# Side-chain swaps in a minibinder for a tetratricopeptide repeat protein

The target is a tetratricopeptide repeat protein from Succinimonas.

Target sequence: MLEQTYLEKDELQKLVDIAFAGCSKGRVPEARTVFAKILEAVPGYTPAKVGLAFTHVVVDDFPPADEMLTDLLGEDPDNDDARGFLVLSKFLQKDGDAVDALMGEFRDHDSAGYRLASSLNDVTR

Starting binder: MLVEIAKEIYNEVLGDYYEKLIIDPKKSDKENLKKILDLFFKFMTRPEVYSVILNFVKERKKQ

In silico complex, binder last:
């Protein structure tokens, strides 16, 4: 078993959240390593897969990020985290048509992914 | 490796503002990592993490 298997589910999510914050502050290689280590221990841990895509978004490497997030949505169309970060990616690409289409796909307007995506226009005003 | 990376992220996000985190080499990786997680979320809840993400977007769009 890898070291990550001794973490409880909520601790694993906390580690993901730390890595998202670090990535947003420019610690991209460090965040990417954290997400990769989590996936080595728990290969199906979807929040870490979303995190890996985000590490590409922050450096404008949109094609692999979009592919990863789209694949996650193909596996689970209700993965609002993946949809939310795909909206972010398309928003940064200035693809307003893609943003509008993805926003229309949300079915749960209380999800964290929806709240993130719906806030993007407000923070840029 | 993971513990040191988590410490570096903690210090980048919070360390200059709150408390610099020091790894205890005599404690296990599990103990050190758990301390980092607990301390991070003492000062930064999940909504605050999302605010850091949105601030990145805001600063990006100014460019």
């Amino acid at each position: 078993m890898l070291e990550q298997t001794y973490l409880e589910k909520d601790e694993l999510q906390k580690l993901v959240d730390i890595a998202f914050a670090g990535c947003s502050k420019g610690r991209v290689p460090e965040a990417r390593t954290v997400f990769a280590k989590i996936l080595e221990a728990v290969p199906g841990y979807t929040p870490a897969k979303v995190g890996l895509a985000f590490t590409h978004v922050v450096v404008d490497d949109f094609p692999p990020a979009d592919e990863m997030l789209t694949d996650l949505l193909g596996e689970d169309p209700d993965n609002d985290d993946a949809r939310g970060f795909l909206v972010l990616s398309k928003f940064l690409q200035k693809d307003g048509d893609a943003v509008d289409a993805l926003m229309g796909e949300f079915r749960d307007h209380d999800s964290a992914g929806y709240r993130l995506a719906s806030s993007l226009n407000d923070v840029t005003r | 490796m993971l513990v040191e990376i988590a410490k570096e992220i903690y210090n980048e996000v919070l360390g200059d503002y709150y408390e610099k985190l020091i790894i205890d080499p005599k404690k296990s990786d599990k103990e050190n990592l758990k301390k980092i997680l607990d301390l991070f979320f003492k000062f930064m809840t999940r909504p605050e993490v999302y605010s850091v993400i949105l601030n990145f977007v805001k600063e990006r769009k100014k460019q």

Every structure and binding outcome here comes from computation, not measurement.

## Val52Leu + Arg60Lys

In the binder's third helix, Val52 touches target Lys25, while Arg60 forms a salt bridge with target Asp60 and rests against Leu92. Should the binder carry both swaps, its predicted affinity will hold steady, so the starting design stays.

Leu52 shifts to target Ala21. Lys60 keeps both of arginine's partners, suggesting that either long, positive side chain serves.

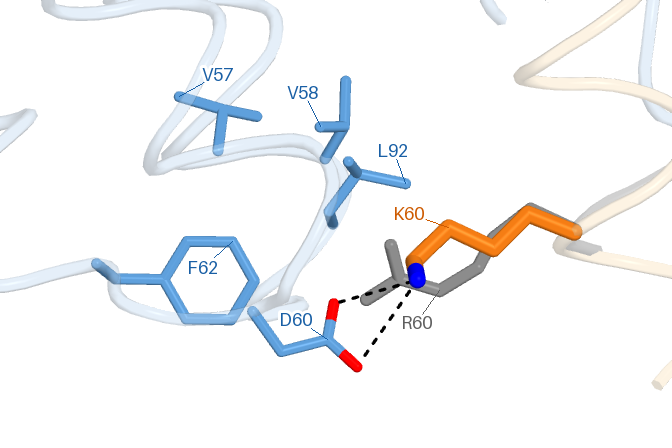
Arg60Lys near target Asp60 and Leu92, with the old side chain gray, the new one orange and target residues blue. Each close-up shows one of several predicted models, with close polar atoms joined by dashes; only those that persist from model to model count as bonds in the text.

## Tyr17Lys + Phe41Ala

Tyr17, in the binder's first helix, has no lasting hold on the target, while Phe41, in the second, lies against target Lys14 and Asp17. Modelled binding after these swaps improves, and both carry forward.

Lys17 also stays clear, and Ala41 retains only Lys14. A large oily ring may suit that charged patch poorly, though the contacts cannot say which swap helps.

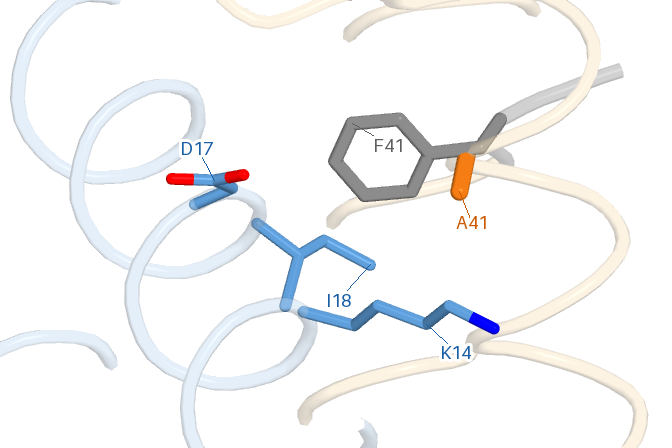
Phe41Ala beside target Lys14, Asp17 and Ile18.

## Ile5Phe + Tyr50Lys

Binder Ile5 meets target Glu30, Thr33 and Val34. Tyr50 hydrogen-bonds to target Asp81 and covers Ala112 and Leu116. With these swaps, predicted binding comes out far weaker than for the best design so far.

Phe5 trades Thr33 for Ala19, and Lys50 keeps only Leu116. The ring may crowd the first helix, while lysine fails to reproduce tyrosine's combination of broad surface and hydrogen bond.

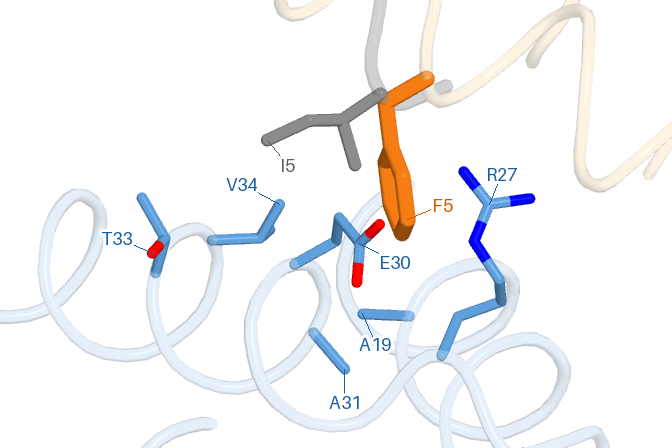
Ile5Phe among target Ala19, Glu30, Thr33 and Val34.

## Val52Leu + Val57Ala

Binder Val52 touches target Lys25, and Val57 sits against target Leu120 and Val123. This variant is predicted to bind more tightly and becomes the best design so far.

Leu52 again finds Ala21, and Ala57 only grazes the target, but binder Ile53, Leu54 and Phe56 gain target Leu116, Leu120 and Leu92, respectively. Since Val52Leu brought no gain alongside Arg60Lys, the likelier explanation is that alanine lets the third helix settle differently.

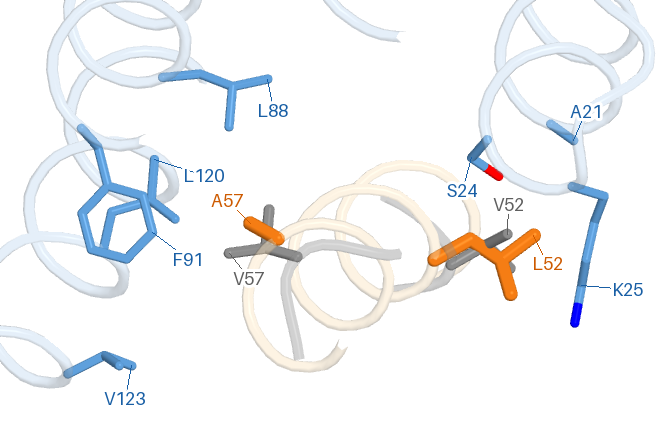
Val57Ala and Val52Leu with target Ala21, Lys25, Leu120 and Val123.

## Ile36Lys + Lys58Phe

Ile36, in the binder's second helix, brushes target Ile18, and Lys58 leans on target Val123. With both swaps in place, affinity is expected to fall sharply.

Lys36 finds no stable partner, while Phe58 adds target Phe91. These contacts hardly explain the drop, although a charge at 36 might disturb the binder's own packing.

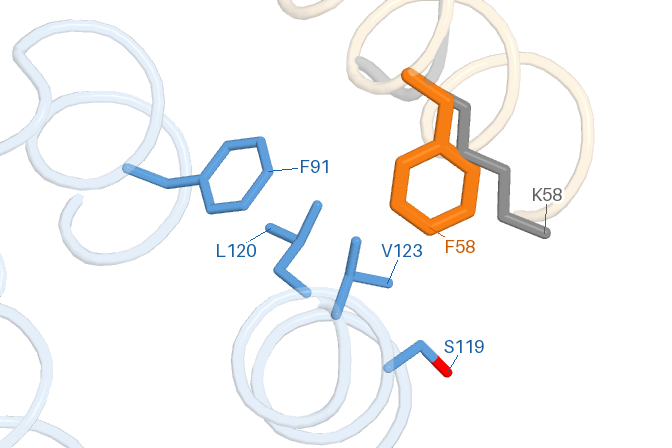
Lys58Phe near target Phe91 and Val123.

## Leu37Gln + Phe56Ile

Binder Leu37 lies against target Lys14 and Leu15, and Phe56 spans target Phe54, Val58 and Leu92. Computed binding deteriorates greatly after this pair.

Gln37 hydrogen-bonds to the backbone of target Glu11 but loses Leu15. Ile56 picks up Ser24 but loses Val58 and Leu92. The new bond probably cannot repay the hydrophobic contact surrendered at both sites.

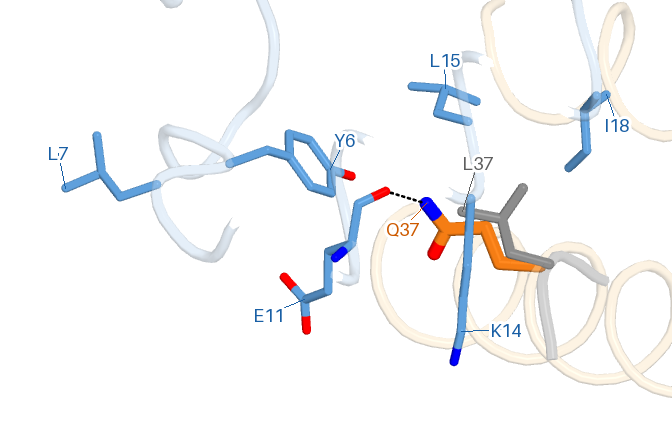
Leu37Gln beside target Glu11, Lys14 and Leu15.

## Leu37Ala + Arg46Glu

Binder Leu37 touches target Lys14 and Leu15, while Arg46 meets target Gln13 and forms a salt bridge with Asp17. With these swaps, modelled binding comes out weaker.

Ala37 falls short of Leu15, and Glu46 merely skims target Ala112. Reversing the charge removes the salt bridge, so either loss could account for the result.

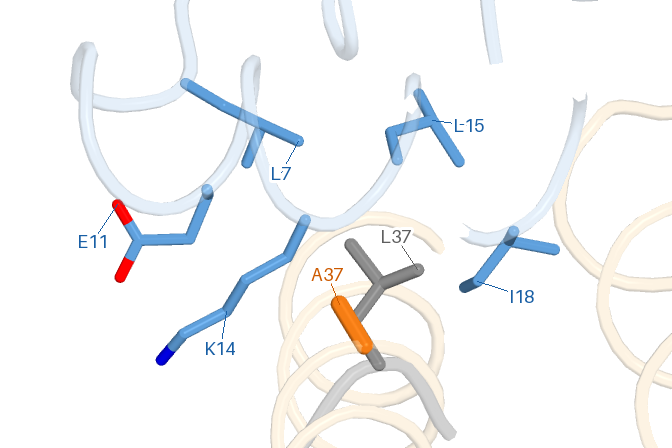
Leu37Ala near target Lys14 and Leu15.

## Phe56Asn + Arg60His

Binder Phe56 covers target Phe54, Val58 and Leu92. Arg60 touches Leu92, pairs with target Asp60 and hydrogen-bonds to the Val58 backbone. The variant is predicted to bind less tightly than the best design so far.

Asn56 exchanges the whole hydrophobic patch for a hydrogen bond to the target's Ser24 backbone. His60 keeps Leu92 but offers Asp60 only a hydrogen bond, as expected of a mostly neutral residue. Both exchanges plausibly cost binding.

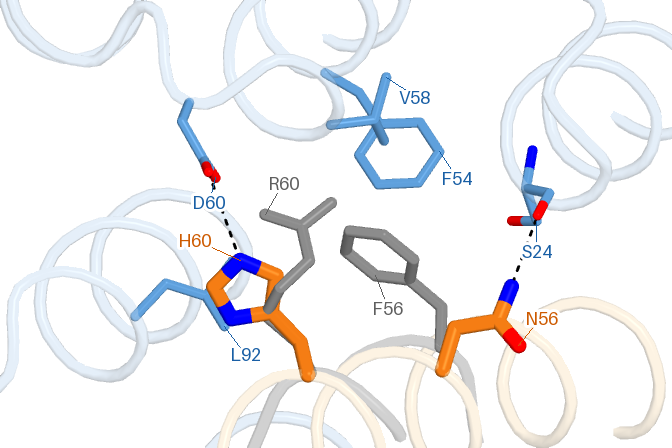
Arg60His and Phe56Asn with target Ser24, Phe54, Val58, Asp60 and Leu92.

## Ile9Leu + Leu21Val

Ile9, in the binder's first helix, touches target Ile18 and Gly22, while Leu21 sits in a loop without a consistent target partner. Should the binder carry these swaps, its predicted affinity will rise, making this the best design so far.

Leu9 keeps Ile18 and trades Gly22 for Arg27 and Glu30, while binder Glu12 comes against Arg27. Leucine's branching, farther from the backbone, may fit better, though an indirect effect of the still unengaged Val21 remains possible.

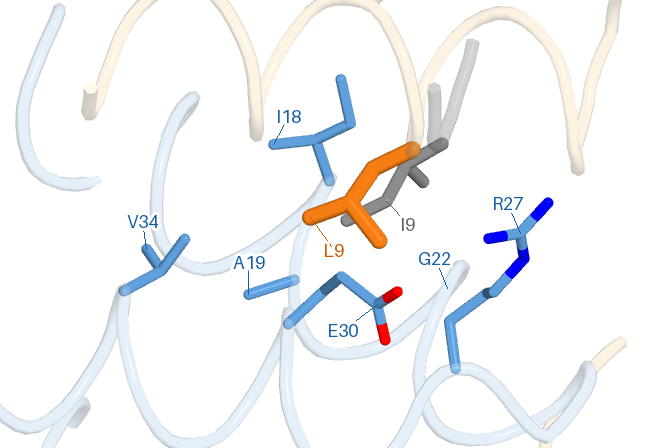
Ile9Leu among target Ile18, Gly22, Arg27 and Glu30.

## Ala41Phe + Ala57Val

This round restores two starting residues. Binder Ala41 touches target Lys14, and Ala57 lightly meets target Leu88, Phe91, Leu92 and Leu120. Predicted binding deteriorates, so both alanines stay.

Phe41 regains Asp17 and Val57 presses on Leu120 and Val123, but binder Ile53, Leu54 and Phe56 lose target Phe20, Leu120 and Phe54, respectively. Bulk at one or both positions seems to hold better-placed neighbours away.

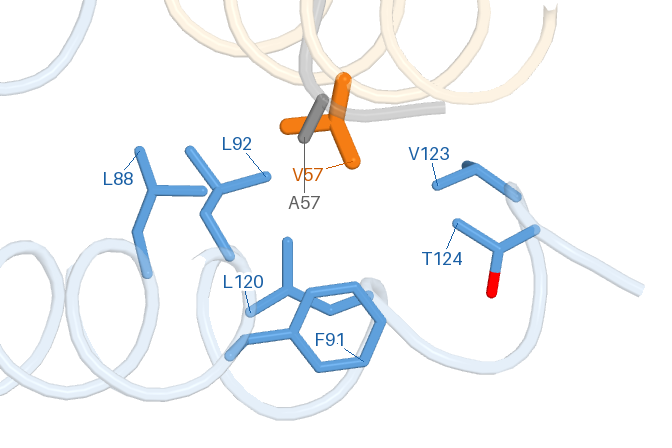
Ala57Val near target Leu88, Phe91, Leu120 and Val123.

## Leu9Thr + Leu33Ile

Binder Leu9 contacts target Ile18, Arg27 and Glu30, while Leu33 just reaches target Leu15. With this pair, computed binding comes out weaker.

Ile33 remains as marginal as leucine, whereas Thr9 keeps only Ile18. The shorter, more polar threonine is the likelier cause, though it is not tested alone.

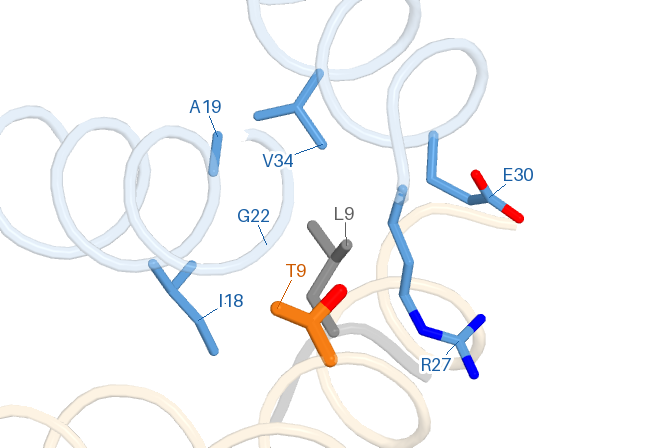
Leu9Thr beside target Ile18, Arg27 and Glu30.

## Val49His + Leu54Thr

In the binder's third helix, Val49 touches target Ala21, and Leu54 lies against target Ser119 and Leu120. This variant is expected to bind far less tightly.

His49 turns to target Asp17, and Thr54 makes only faint contact. Binder Tyr50 also loses its bond to Asp81, and Ile53 leaves Phe20 and Phe54, suggesting that the polar replacements unseat the helix.

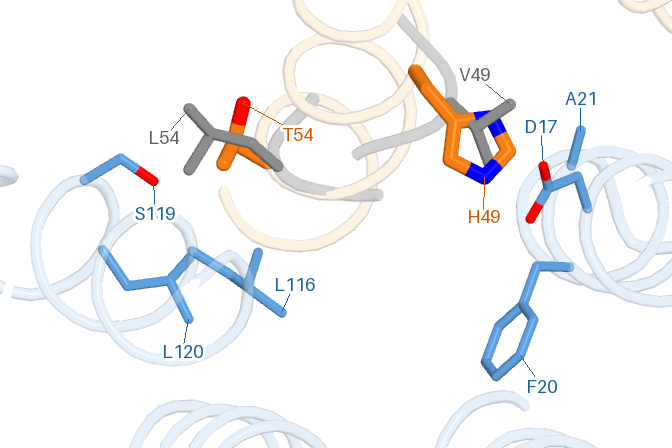
Leu54Thr and Val49His with target Asp17, Ala21, Ser119 and Leu120.

## Ile5Val + Leu37Ile

Binder Ile5 touches target Glu30 and Thr33, and Leu37 meets target Glu11, Lys14 and Leu15. With both swaps, predicted affinity holds steady, and neither is adopted.

Val5 preserves both contacts, and Ile37 keeps its partners while adding target Leu7. Both sites appear to tolerate a similar aliphatic side chain.

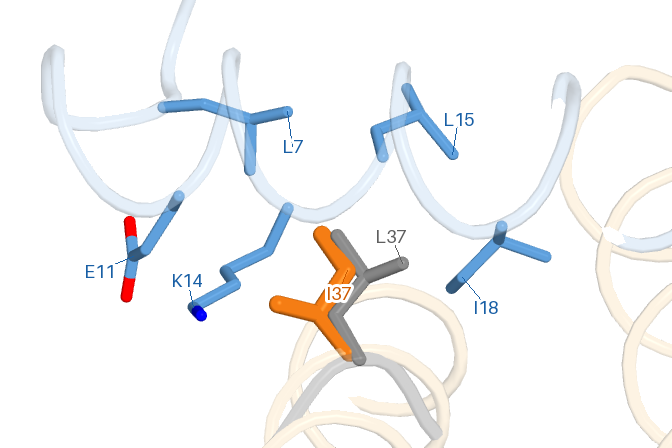
Leu37Ile among target Leu7, Glu11, Lys14 and Leu15.

## Leu37Met + Lys58Met

Binder Leu37 rests on target Glu11, Lys14 and Leu15, and Lys58 on target Val123. Modelled binding remains comparable after these swaps, leaving the best design so far unchanged.

Flexible, nonpolar Met37 retains Leu15 and adds Leu7. Met58 reaches target Phe91 just as Phe58 did, hinting that the earlier collapse owed more to Lys36 or the ring's bulk than to losing the charge at 58.

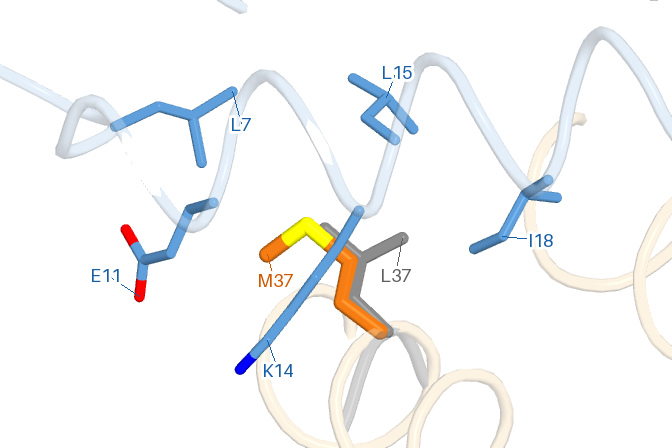
Leu37Met near target Leu7, Glu11, Lys14 and Leu15.

## Leu37Tyr + Phe56Leu

Binder Leu37 touches target Glu11, Lys14 and Leu15, while Phe56 covers target Phe54, Val58 and Leu92. With these swaps, predicted binding comes out weaker.

Tyr37 hydrogen-bonds to Glu11 but abandons Leu15, and binder Lys34 loses its salt bridge to Glu11. Leu56 reaches only Ser24 and Val58. As with glutamine and isoleucine here, a new hydrogen bond seems poor compensation for lost hydrophobic coverage.

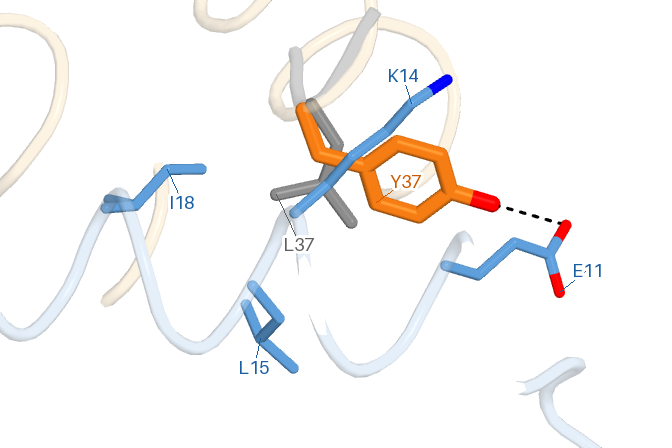
Leu37Tyr beside target Glu11, Lys14 and Leu15.

## Ala6Leu + Glu8Ala

Binder Ala6 grazes target Ile18, and Glu8 sits near the similarly charged target Glu30. The variant is predicted to bind about as tightly as the best design so far and is set aside.

Leu6 gains target Leu15, and Ala8 removes the like-charge pairing. However, binder Leu2 loses Val34 and Lys34 loses its bridge to Glu11, so gains and losses may cancel.

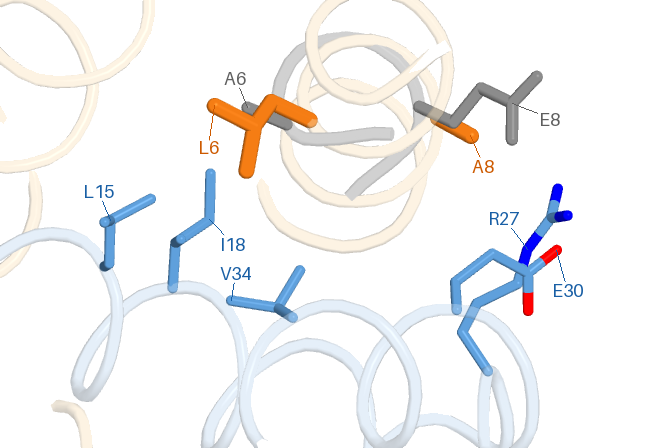
Ala6Leu and Glu8Ala with target Leu15, Ile18, Arg27 and Glu30.

## Tyr50Glu + Leu52Phe

Binder Tyr50 bonds to target Asp81 and covers Ala112 and Leu116, while Leu52 touches target Ala21. Should the binder carry this pair, its predicted affinity will fall.

Glu50 forms a salt bridge with target Arg115 but gives up all of tyrosine's partners. Phe52 moves to Lys25, and binder Val49 also leaves Ala21. The new bridge apparently cannot offset these losses.

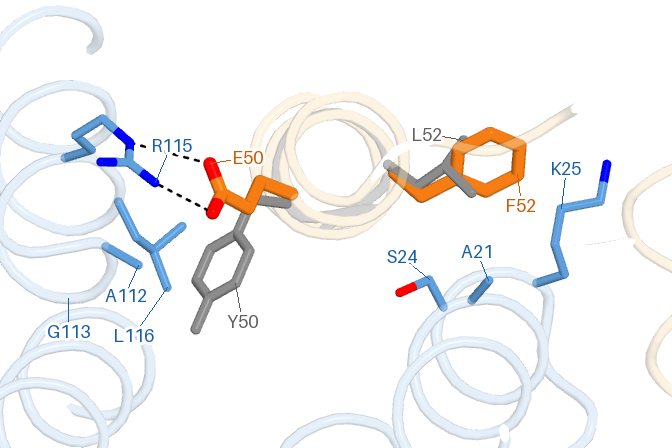
Tyr50Glu and Leu52Phe with target Ala21, Lys25, Ala112, Arg115 and Leu116.

## The final design

The best design overall carries Ile9Leu + Tyr17Lys + Leu21Val + Phe41Ala + Val52Leu + Val57Ala. It is predicted to bind far better than the start, with a confidently modelled interface.

Final binder: MLVEIAKELYNEVLGDKYEKVIIDPKKSDKENLKKILDLFAKFMTRPEVYSLILNFAKERKKQ

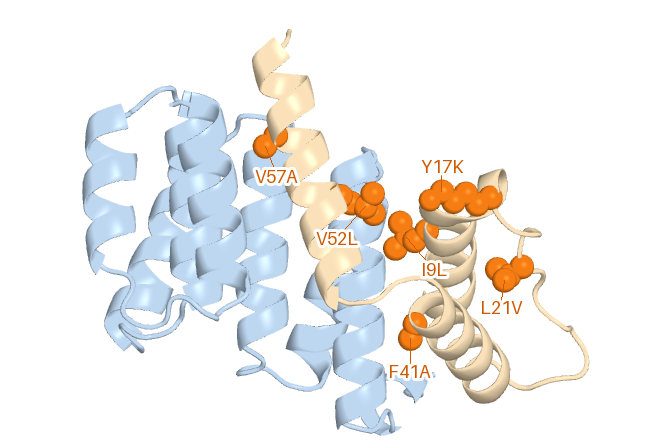
The final complex, with the target pale blue, the binder pale orange and side chains that differ from the start as orange spheres.

## What this target wants

Because the swaps came in pairs, individual preferences are inferences. The predictions favor a largely hydrophobic third helix, with binder Val49 and Leu52 on target Ala21, Ile53 among Phe20, Phe54, Phe85 and Leu116, and Leu54 on Leu120. They favor aromatics at binder positions 50 and 56: tyrosine to bond with target Asp81 while covering Leu116, and phenylalanine to span Phe54, Val58 and Leu92.

Elsewhere on the binder, they favor leucine at 9, a modest aliphatic residue at 5, and leucine, isoleucine or methionine at 37 to reach target Leu15. Positive side chains suit 46 and 60, opposite target Asp17 and Asp60. The predictions weigh against restoring bulk at 41 and 57, and against trading hydrophobic coverage for an isolated hydrogen bond or salt bridge.